Swapping residues in a nanobody against an OmpA family protein

The target is an OmpA family protein from Pseudomonadota, or possibly one domain of it: MSSIEAIKSELGATETARGTLVALPGDVLFDFDKADIRPSARPILAKLAQLIESEKPGSISIEGHTDSKGDESYNDRLSLARARAVRDFLKDVHQVPGDTMKATGLGEDRPTAPNANPDGSDDEQGRQQNRRVEIVLGDG

The starting binder is a nanobody: EVQLVESGGGQVETGGSLRLSCQASGSTSSIALMAWFRQRPGKEREFVATIFIGSGLTTYGSSVKGRFTISRDNAKSTVYLQMNSLKPEDTAVYYCYAWQGIRSSWGQGTQVTVSS

In silico complex, binder last:
């Protein structure tokens, strides 16, 4: 099956008001505290490139996110570096036009899960969910 | 939501083999990939292996490539990690992970201890 729906299902893509959203887990893409794409993550990004080729979006937003551990300023820089690494990989390896892609680092400011339990103790699973790169395929 | 239960951990000698299982239950039809991570003593949790549920595509961390194999049984919503040629450095708690796009689920972990 080579349909766009199969690719979307495999990537866990969802439709939003901003366009098609793919949220890639940071722990699958990167080693701890690193922004270099793991070689083992390249097939995930190849599938993303196939989706981009099929949808031909007018704009692509690549948004890096961290959990709440560590210095906020550091997390801003790490999230941006991670977003840029995904952008550069798509550009350099899969020939996605660079002028359609915008990389943004959002640090720890946009959690999708709690970083801590209600009693203040660490919520490791929530923090893992927050470590991600979001890719939004828009109309332009 | 998805619940993940790991099993198959234990103690084994260097050079030995062990097979871990992870059974998913709940809303499993939307799982896009499953993976194994591990946390070695005093270290951060690290990636071990991934399998894409639709395509069956697999990927591995560099320290386990060629020694570990991830596989699945979709009829039972079960993912396996076959660990061969085990080394003391593989001693860790192994965690099952499932990704459903905007949601992630973790298992509670199973201990693997590789003795010299």
């Amino acid at each position: 099956m080579s349909s766009i729906e199969a690719i979307k299902s495999e990537l866990g893509a969802t439709e939003t008001a901003r366009g098609t959203l793919v949220a890639l887990p940071g722990d699958v893409l990167f080693d701890f505290d690193k922004a270099d794409i793991r070689p083992s993550a390249r097939p995930i990004l190849a599938k993303l490139a196939q989706l981009i080729e099929s949808e031909k979006p007018g704009s692509i937003s690549i948004e890096g996110h961290t959990d709440s551990k560590g210095d906020e300023s550091y997390n801003d820089r790490l999230s941006l570096a991670r977003a840029r690494a995904v952008r550069d990989f798509l550009k350099d390896v899969h020939q996605v036009p660079g002028d359609t892609m915008k990389a943004t680092g959002l640090g720890e400011d946009r959690p999708t899960a709690p970083n801590a339990n209600p009693d203040g103790s660490d919520d490791e699973q929530g923090r893992q969910q927050n470590r991600r790169v979001e890719i939004v395929l828009g109309d332009g | 939501e998805v619940q993940l239960v790991e099993s198959g951990g234990g103690q084994v000698e260097t050079g030995g083999s062990l097979r871990l299982s992870c059974q998913a239950s709940g809303s499993t039809s939307s799982i896009a990939l499953m993976a194994w991570f591990r946390q070695r003593p005093g270290k951060e949790r690290e990636f071990v292996a991934t399998i894409f549920i639709g395509s069956g595509l697999t990927t591995y961390g560099s320290s386990v490539k060629g020694r570990f194999t991830i596989s699945r049984d979709n009829a039972k919503s079960t993912v396996y990690l076959q660990m061969n040629s085990l080394k003391p450095e593989d001693t860790a708690v192994y965690y099952c992970y499932a990704w459903q796009g905007i949601r992630s689920s973790w298992g509670q972990g199973t201990q693997v201890t590789v003795s010299s």

Residues are numbered sequentially along each chain, with no antibody scheme. Every structure and binding effect here is a computed estimate that awaits testing at the bench.

The site spans helices, strands and loops. At the start, the binder's CDR2 loop lies against the target's E10, S40, P43 and I44. CDR3 meets target strand residues A23, L24 and P25 and reaches Q129, while the framework touches a surface including D27, R38, E124 and Q128. Each variant is made from the best design so far, the incumbent, and compared with it.

Q: In terms of binding, is G54K an improvement or a regression over the starting design?

A: A predicted improvement. Glycine at this CDR2 position has no lasting contact with the target, whereas lysine hydrogen-bonds to the target's S9. Its long, flexible side chain probably helps by reaching a polar partner that glycine cannot. G54K is carried forward.

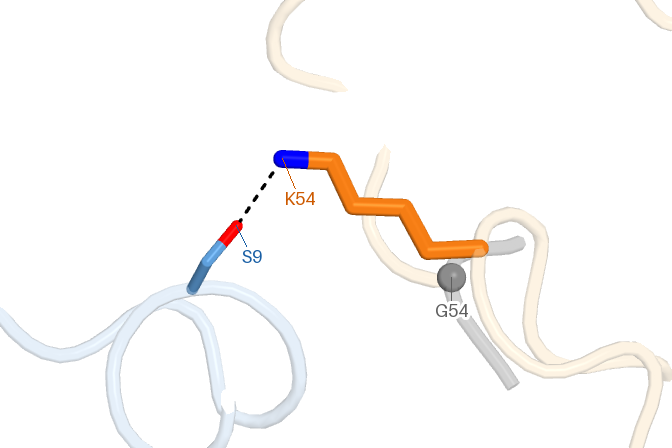
G54K beside target S9, with the old side chain gray, the new one orange and target residues blue. Here and below, any dashes link polar atoms that lie close in one sampled model; the text follows the consensus of the predictions, so the two can differ.

Q: How should Y97N be ranked against the incumbent?

A: Far above it, by prediction. Tyrosine at the base of CDR3 only grazes the target's P25 and V28, and asparagine only grazes Q128. The larger change is a shift in pose. Binder L33 gains contact with target P25, binder F37 meets target Q128, and binder E44 forms a salt bridge with target K69. Some contacts go, including binder W106's hydrogen bond to Q128. Removing the ring may let the nanobody settle more favorably. Y97N joins G54K in the incumbent.

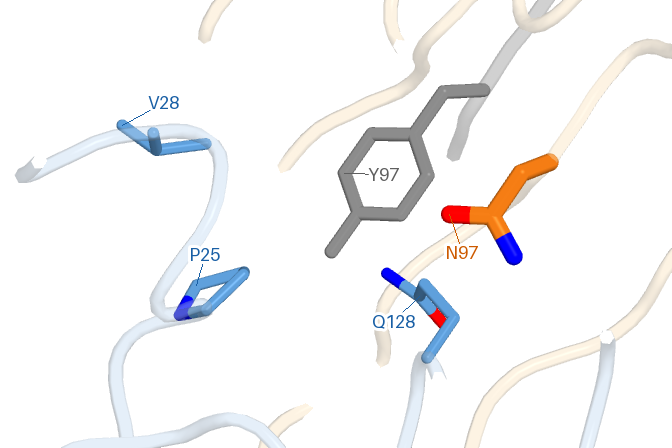
Y97N with target P25, V28 and Q128.

Q: Plainly, does K54P help or harm binding?

A: It is predicted to do great harm. In the incumbent, lysine rests against the target's E10; with proline, no reliable pose emerges. Proline removes the positive charge and restricts the backbone, either of which could unsettle CDR2.

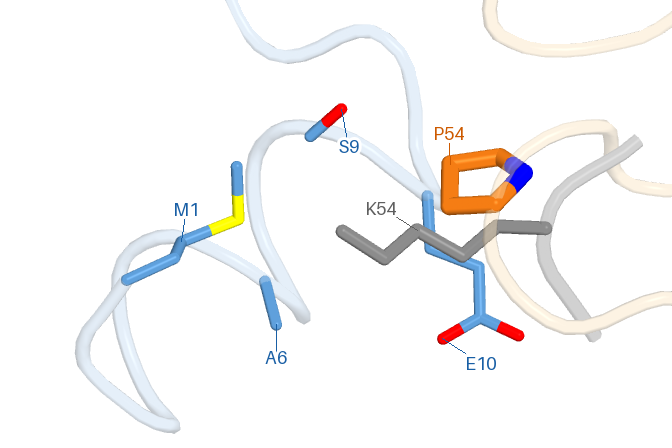
K54P with target M1, A6, S9 and E10.

Q: Is G101V an improvement or a regression?

A: A large predicted regression. This CDR3 glycine brushes the target's G12 and A23. Valine sits against G12 and makes a backbone hydrogen bond to target Q129, but over in CDR2, F52 loses target V28 and L57 loses target I44. A branched side chain may buy local contact at the expense of the wider fit.

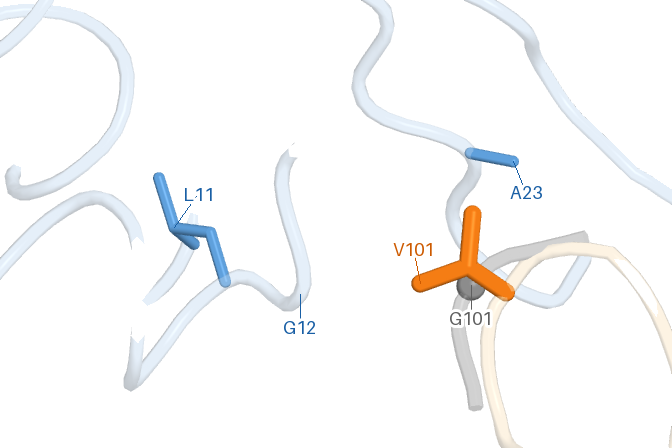
G101V with target L11, G12 and A23.

Q: Where does W99L rank against the incumbent?

A: Far below it in predicted binding. This CDR3 tryptophan covers the target's A23, L24, P25 and Q129 and hydrogen-bonds to the backbone of A23. The leucine variant cannot be placed with confidence. Leucine is hydrophobic too, but lacks the broad ring and its hydrogen-bond donor, which probably anchor the loop.

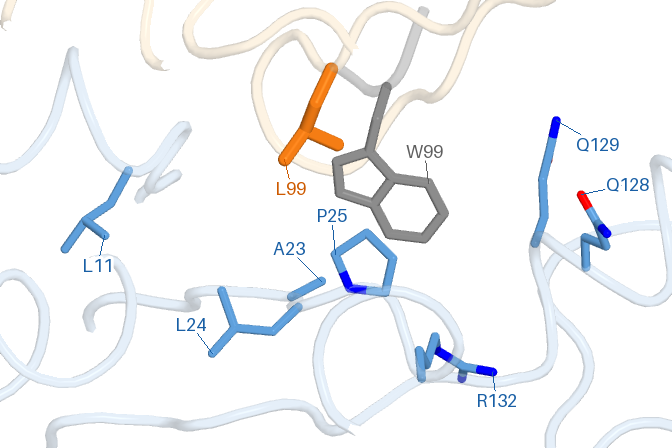
W99L with target A23, L24, P25, Q129 and neighboring residues.

Q: Does S55E help or harm?

A: It harms predicted binding badly. Serine in CDR2 hydrogen-bonds to the target's E10. Glutamate gains a salt bridge with target K47 but puts its negative charge next to E10's, and repulsion plausibly outweighs the gain. Contact with target V28 also passes from binder F52 to binder F47.

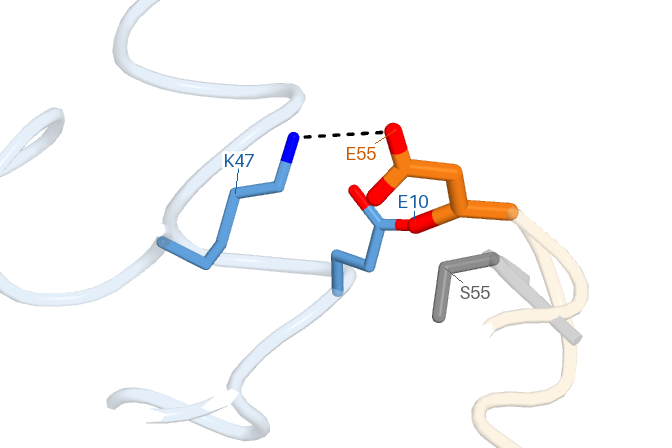
S55E with target E10 and K47.

Q: Is T50M a step forward or back?

A: A step back, as modelled. Threonine in CDR2 lies against the target's V28, while the longer methionine reaches target I44. Its neighbors rearrange: binder F47 gains V28 and binder F52 trades V28 for target E10, while binder K54 loses E10 and binder L57 loses I44. Methionine seems to displace useful contacts as it makes its own.

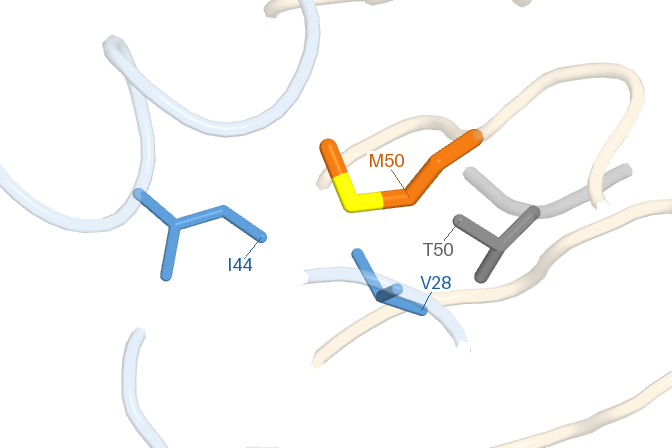
T50M with target V28 and I44.

Q: How should S104L be ranked?

A: Far below the incumbent, by computation. This CDR3 serine hydrogen-bonds to the target's Q129 through both side chain and backbone. Leucine instead contacts target V28 and Q128, with a backbone hydrogen bond to Q128. The pose shifts, and despite new contacts elsewhere, the binder loses the L33, F37 and E44 interactions that arrived with Y97N. A small polar residue appears to hold this loop in better register.

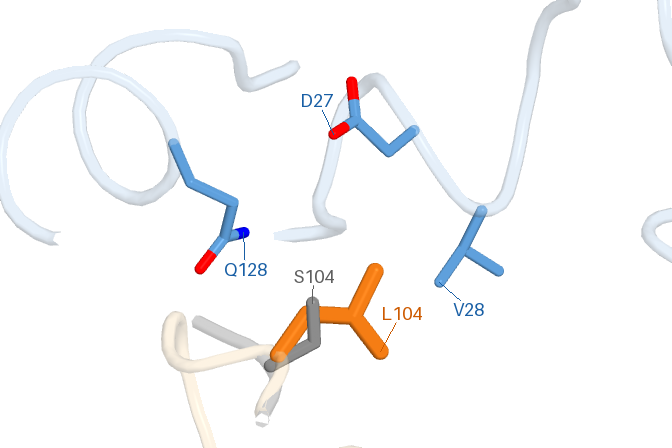
S104L with target D27, V28 and Q128, the old binder overlaid on the new pose.

Q: Does S55N+S104E help or harm?

A: The expected harm is severe. Both serines hydrogen-bond to the target, S55 to E10 and S104 to Q129, and without them no dependable pose is found. Polarity alone does not seem to be enough, though the blame cannot be divided between the swaps.

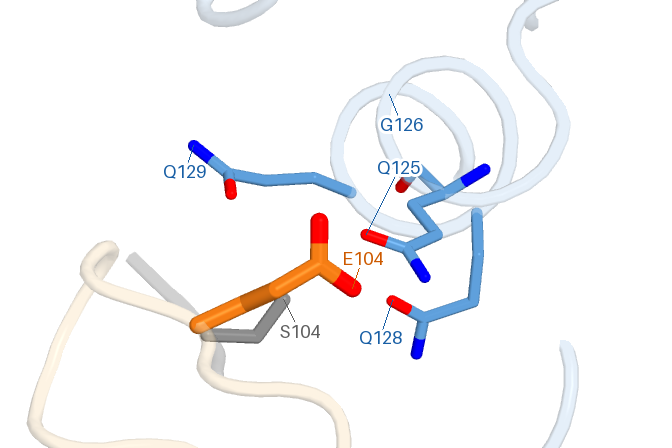
S104E overlaid on the earlier design's pose, with target Q125, G126, Q128 and Q129.

Q: Is T58I an improvement or a regression?

A: Neither; predicted binding is on par. Both side chains at this CDR2 position merely skim the target's S40, so their chemistry probably matters little. Binder K54 gains contact with target S9, while binder F52 loses target V28 and binder S55 loses its hydrogen bond to target E10. The incumbent stays.

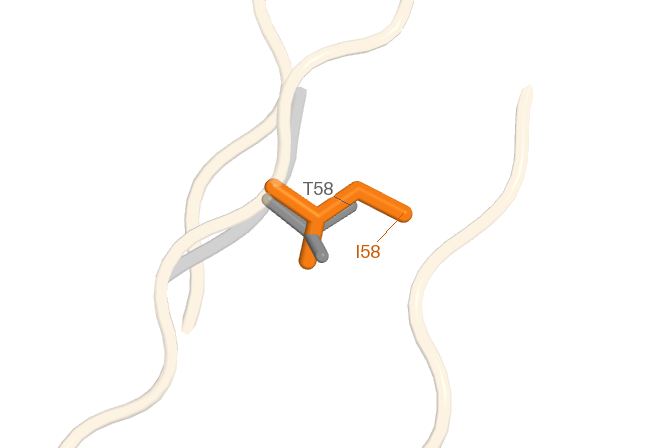
T58I, with no target residue near enough to be drawn.

Q: Where does L33F+T59K rank?

A: Far below the incumbent, by prediction. L33 in CDR1 rests on the target's P25, and T59 in CDR2 on its S40. With both enlarged, the complex has no trustworthy pose. Crowding is possible, as is repulsion between the new lysine and target R38, but this variant cannot separate the swaps.

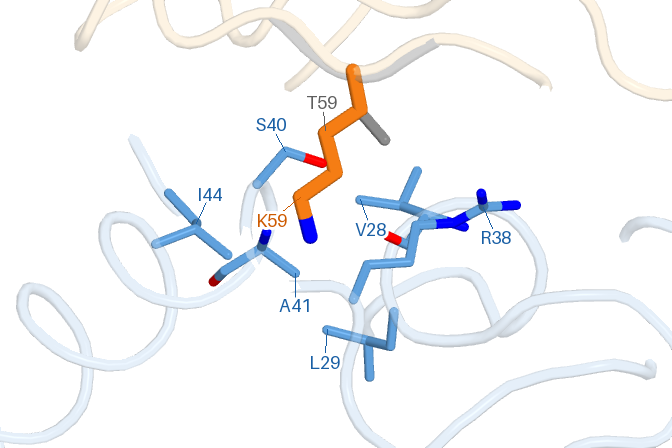
T59K overlaid on the earlier design's pose, with target V28, R38, S40, I44 and neighboring residues.

Q: Does F52M+W99M help or harm?

A: It harms predicted binding. The nanobody takes a different pose, with position 52 moving from the target's V28 and I44 to P43 and I44. Methionine at 99 touches target P25, V28 and I44, giving up tryptophan's hold on A23, L24 and Q129. Flexible chains may locate the binder less well than flat rings do, although neither swap is tested alone.

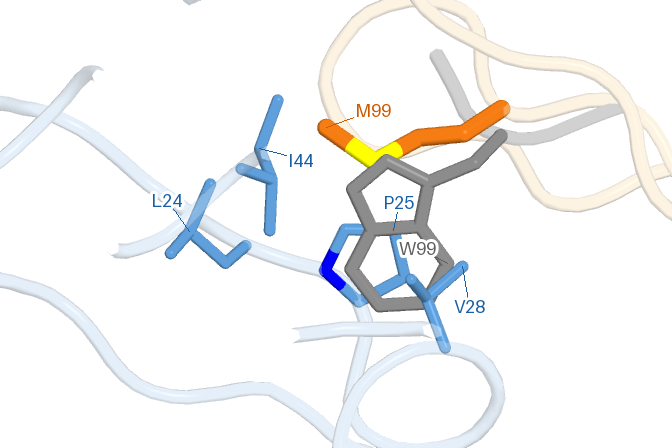
W99M with target L24, P25, V28 and I44, the old binder overlaid on the new pose.

Q: Is I102M+R103Q an improvement or a regression?

A: A predicted improvement. In CDR3, methionine keeps isoleucine's backbone hydrogen bond to the target's Q129 and extends over target L21, T112 and E134. Glutamine, like the arginine before it, only brushes Q129, and binder G101 gains a backbone hydrogen bond to that residue. Methionine's unbranched reach is a plausible explanation, but removing arginine's charge could also matter, so the credit belongs to the pair. Both join G54K and Y97N in the incumbent.

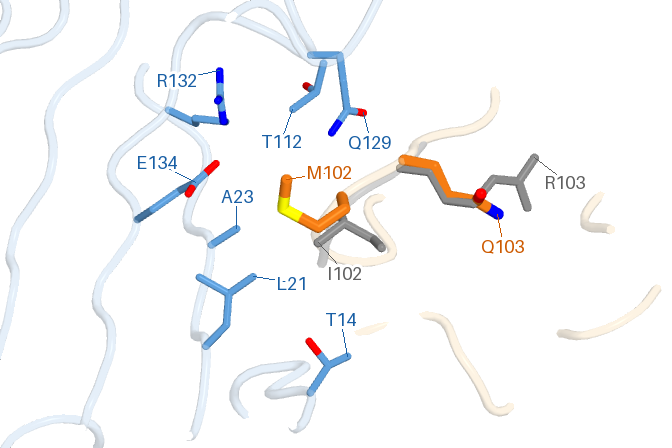
I102M+R103Q with target L21, T112, Q129, E134 and neighboring residues.

Q: How should L33F alone be ranked?

A: Far below the incumbent, as modelled. Phenylalanine touches the target's P25 just as leucine does. Yet binder W99 loses target L24, binder L57 trades target I44 for K47, and binder G101 loses its hydrogen bond to target Q129. A new salt bridge from binder R45 to target E124 does not compensate. The ring may be too bulky, and could also account for the trouble with L33F+T59K.

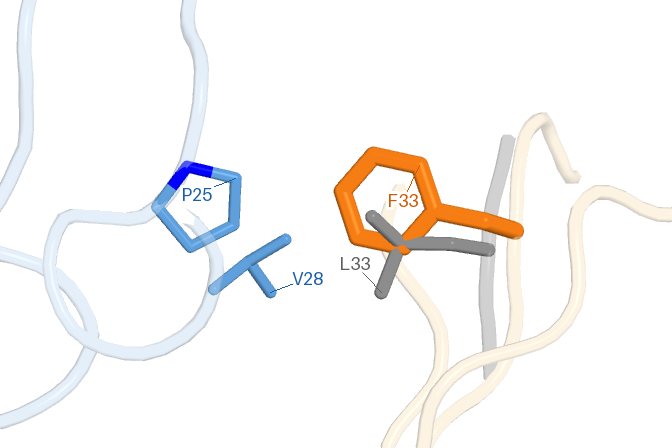
L33F with target P25 and V28.

Q: Does K54P help or harm in this newer incumbent?

A: It again does great harm to predicted binding. Proline stays against the target's S9 and E10 but cannot make lysine's hydrogen bond to S9. Binder L57 loses target I44, while binder R45 and F52 gain contacts. Both proline results suggest that this position needs polar reach or backbone freedom as well as proximity.

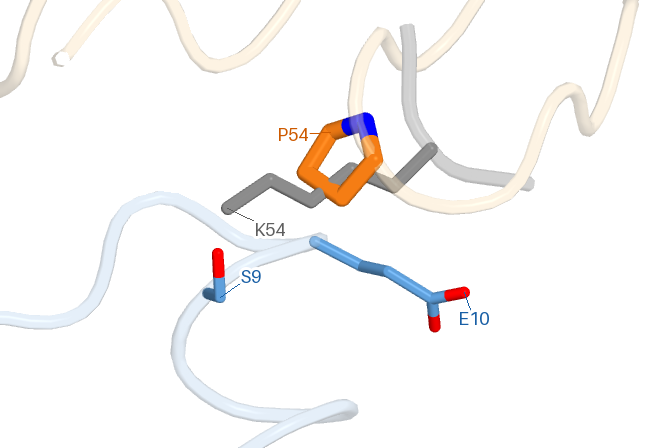
K54P with target S9 and E10.

Q: Is S55Y+N97H a step forward or back?

A: A long step back, by prediction. Serine at 55 now only grazes the target's E10, and tyrosine lies against E10 and target K47. Histidine at 97, like asparagine, skims target Q128. Binder Q39 and R45 gain polar contacts with target E124, while binder W99 loses Q128. These contacts do not explain so large a drop, and either swap could be responsible.

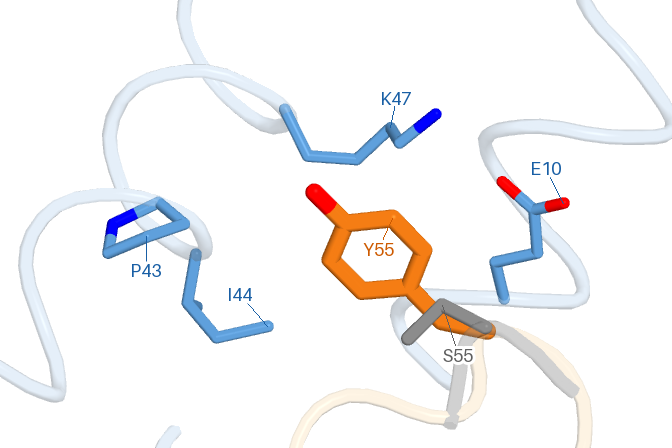
S55Y with target E10, P43, I44 and K47.

Q: Where does N97T rank?

A: Below the incumbent in computed binding. Threonine gives up asparagine's light touch on the target's Q128, and binder W99 loses target L24 and Q128, although binder M102 gains target A23. So being smaller than tyrosine is not the whole story at 97. Asparagine's particular shape may help position CDR3.

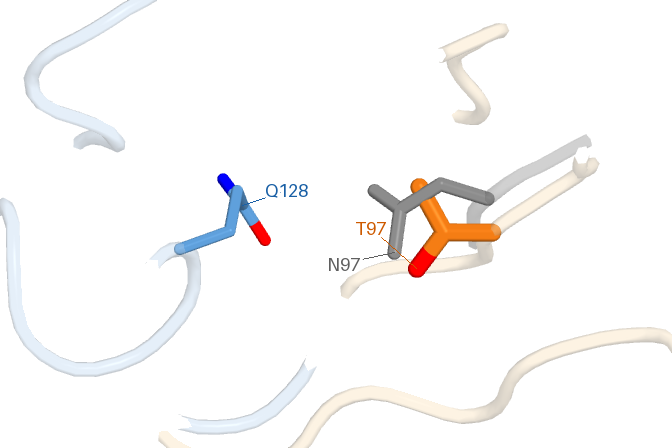
N97T with target Q128.

Q: Does L33G+K54R help or harm?

A: It is predicted to harm. Glycine abandons leucine's contact with the target's P25, and arginine stays against target S9 and E10 without lysine's hydrogen bond. Binder M102 gains target R132, but binder W99 loses target Q128 and A23, including the hydrogen bond. Leucine may support the tryptophan's placement, though the two swaps' effects cannot be separated.

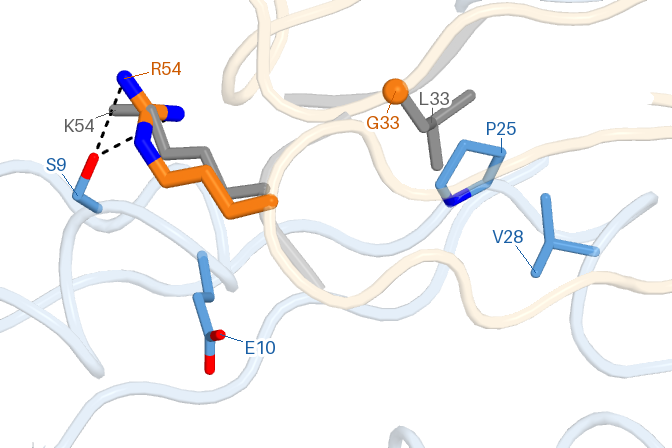
L33G+K54R with target S9, E10, P25 and V28.

The best design overall is G54K+Y97N+I102M+R103Q, with a confidently modelled interface and far better predicted binding than the start: EVQLVESGGGQVETGGSLRLSCQASGSTSSIALMAWFRQRPGKEREFVATIFIKSGLTTYGSSVKGRFTISRDNAKSTVYLQMNSLKPEDTAVYYCNAWQGMQSSWGQGTQVTVSS

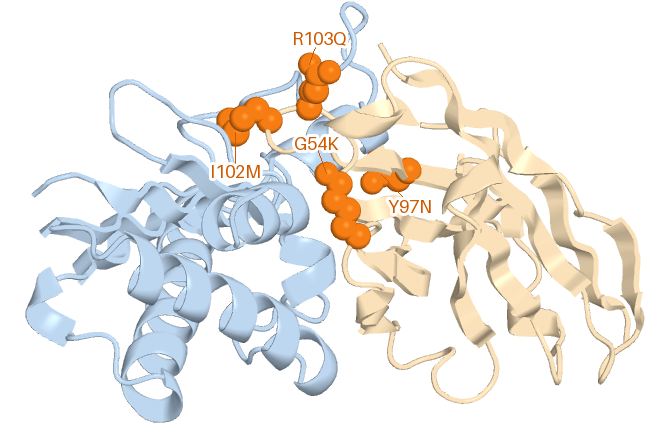
The whole final complex, with the target pale blue, the binder pale orange and side chains that differ from the start as orange spheres.

So what does this target want? In CDR3, the predictions favor tryptophan at 99, spread over the target's A23 to P25 and hydrogen-bonded to the backbone of A23. They favor glycine at 101, methionine at 102 paired with glutamine at 103, and a small polar serine at 104, an arrangement that gathers hydrogen bonds around target Q129. Asparagine is the preferred residue tried at 97, apparently for its effect on the pose.

In the other loops, they favor a medium-sized leucine at 33 against target P25, a compact threonine at 50 against V28, and lysine at 54 reaching S9 and E10. Binder F52 and L57 supply hydrophobic cover for target I44, while position 58 accepts threonine or isoleucine. Framework residues F37, E44, R45, F47 and W106 complete the interface, though none is varied here.

The predictions argue against proline at 54, a negative charge at 55 beside target E10, leucine in place of W99, and added bulk at 33, 50, 101 or 104. A new contact often comes at the price of established ones, so each swap is best judged across the whole interface.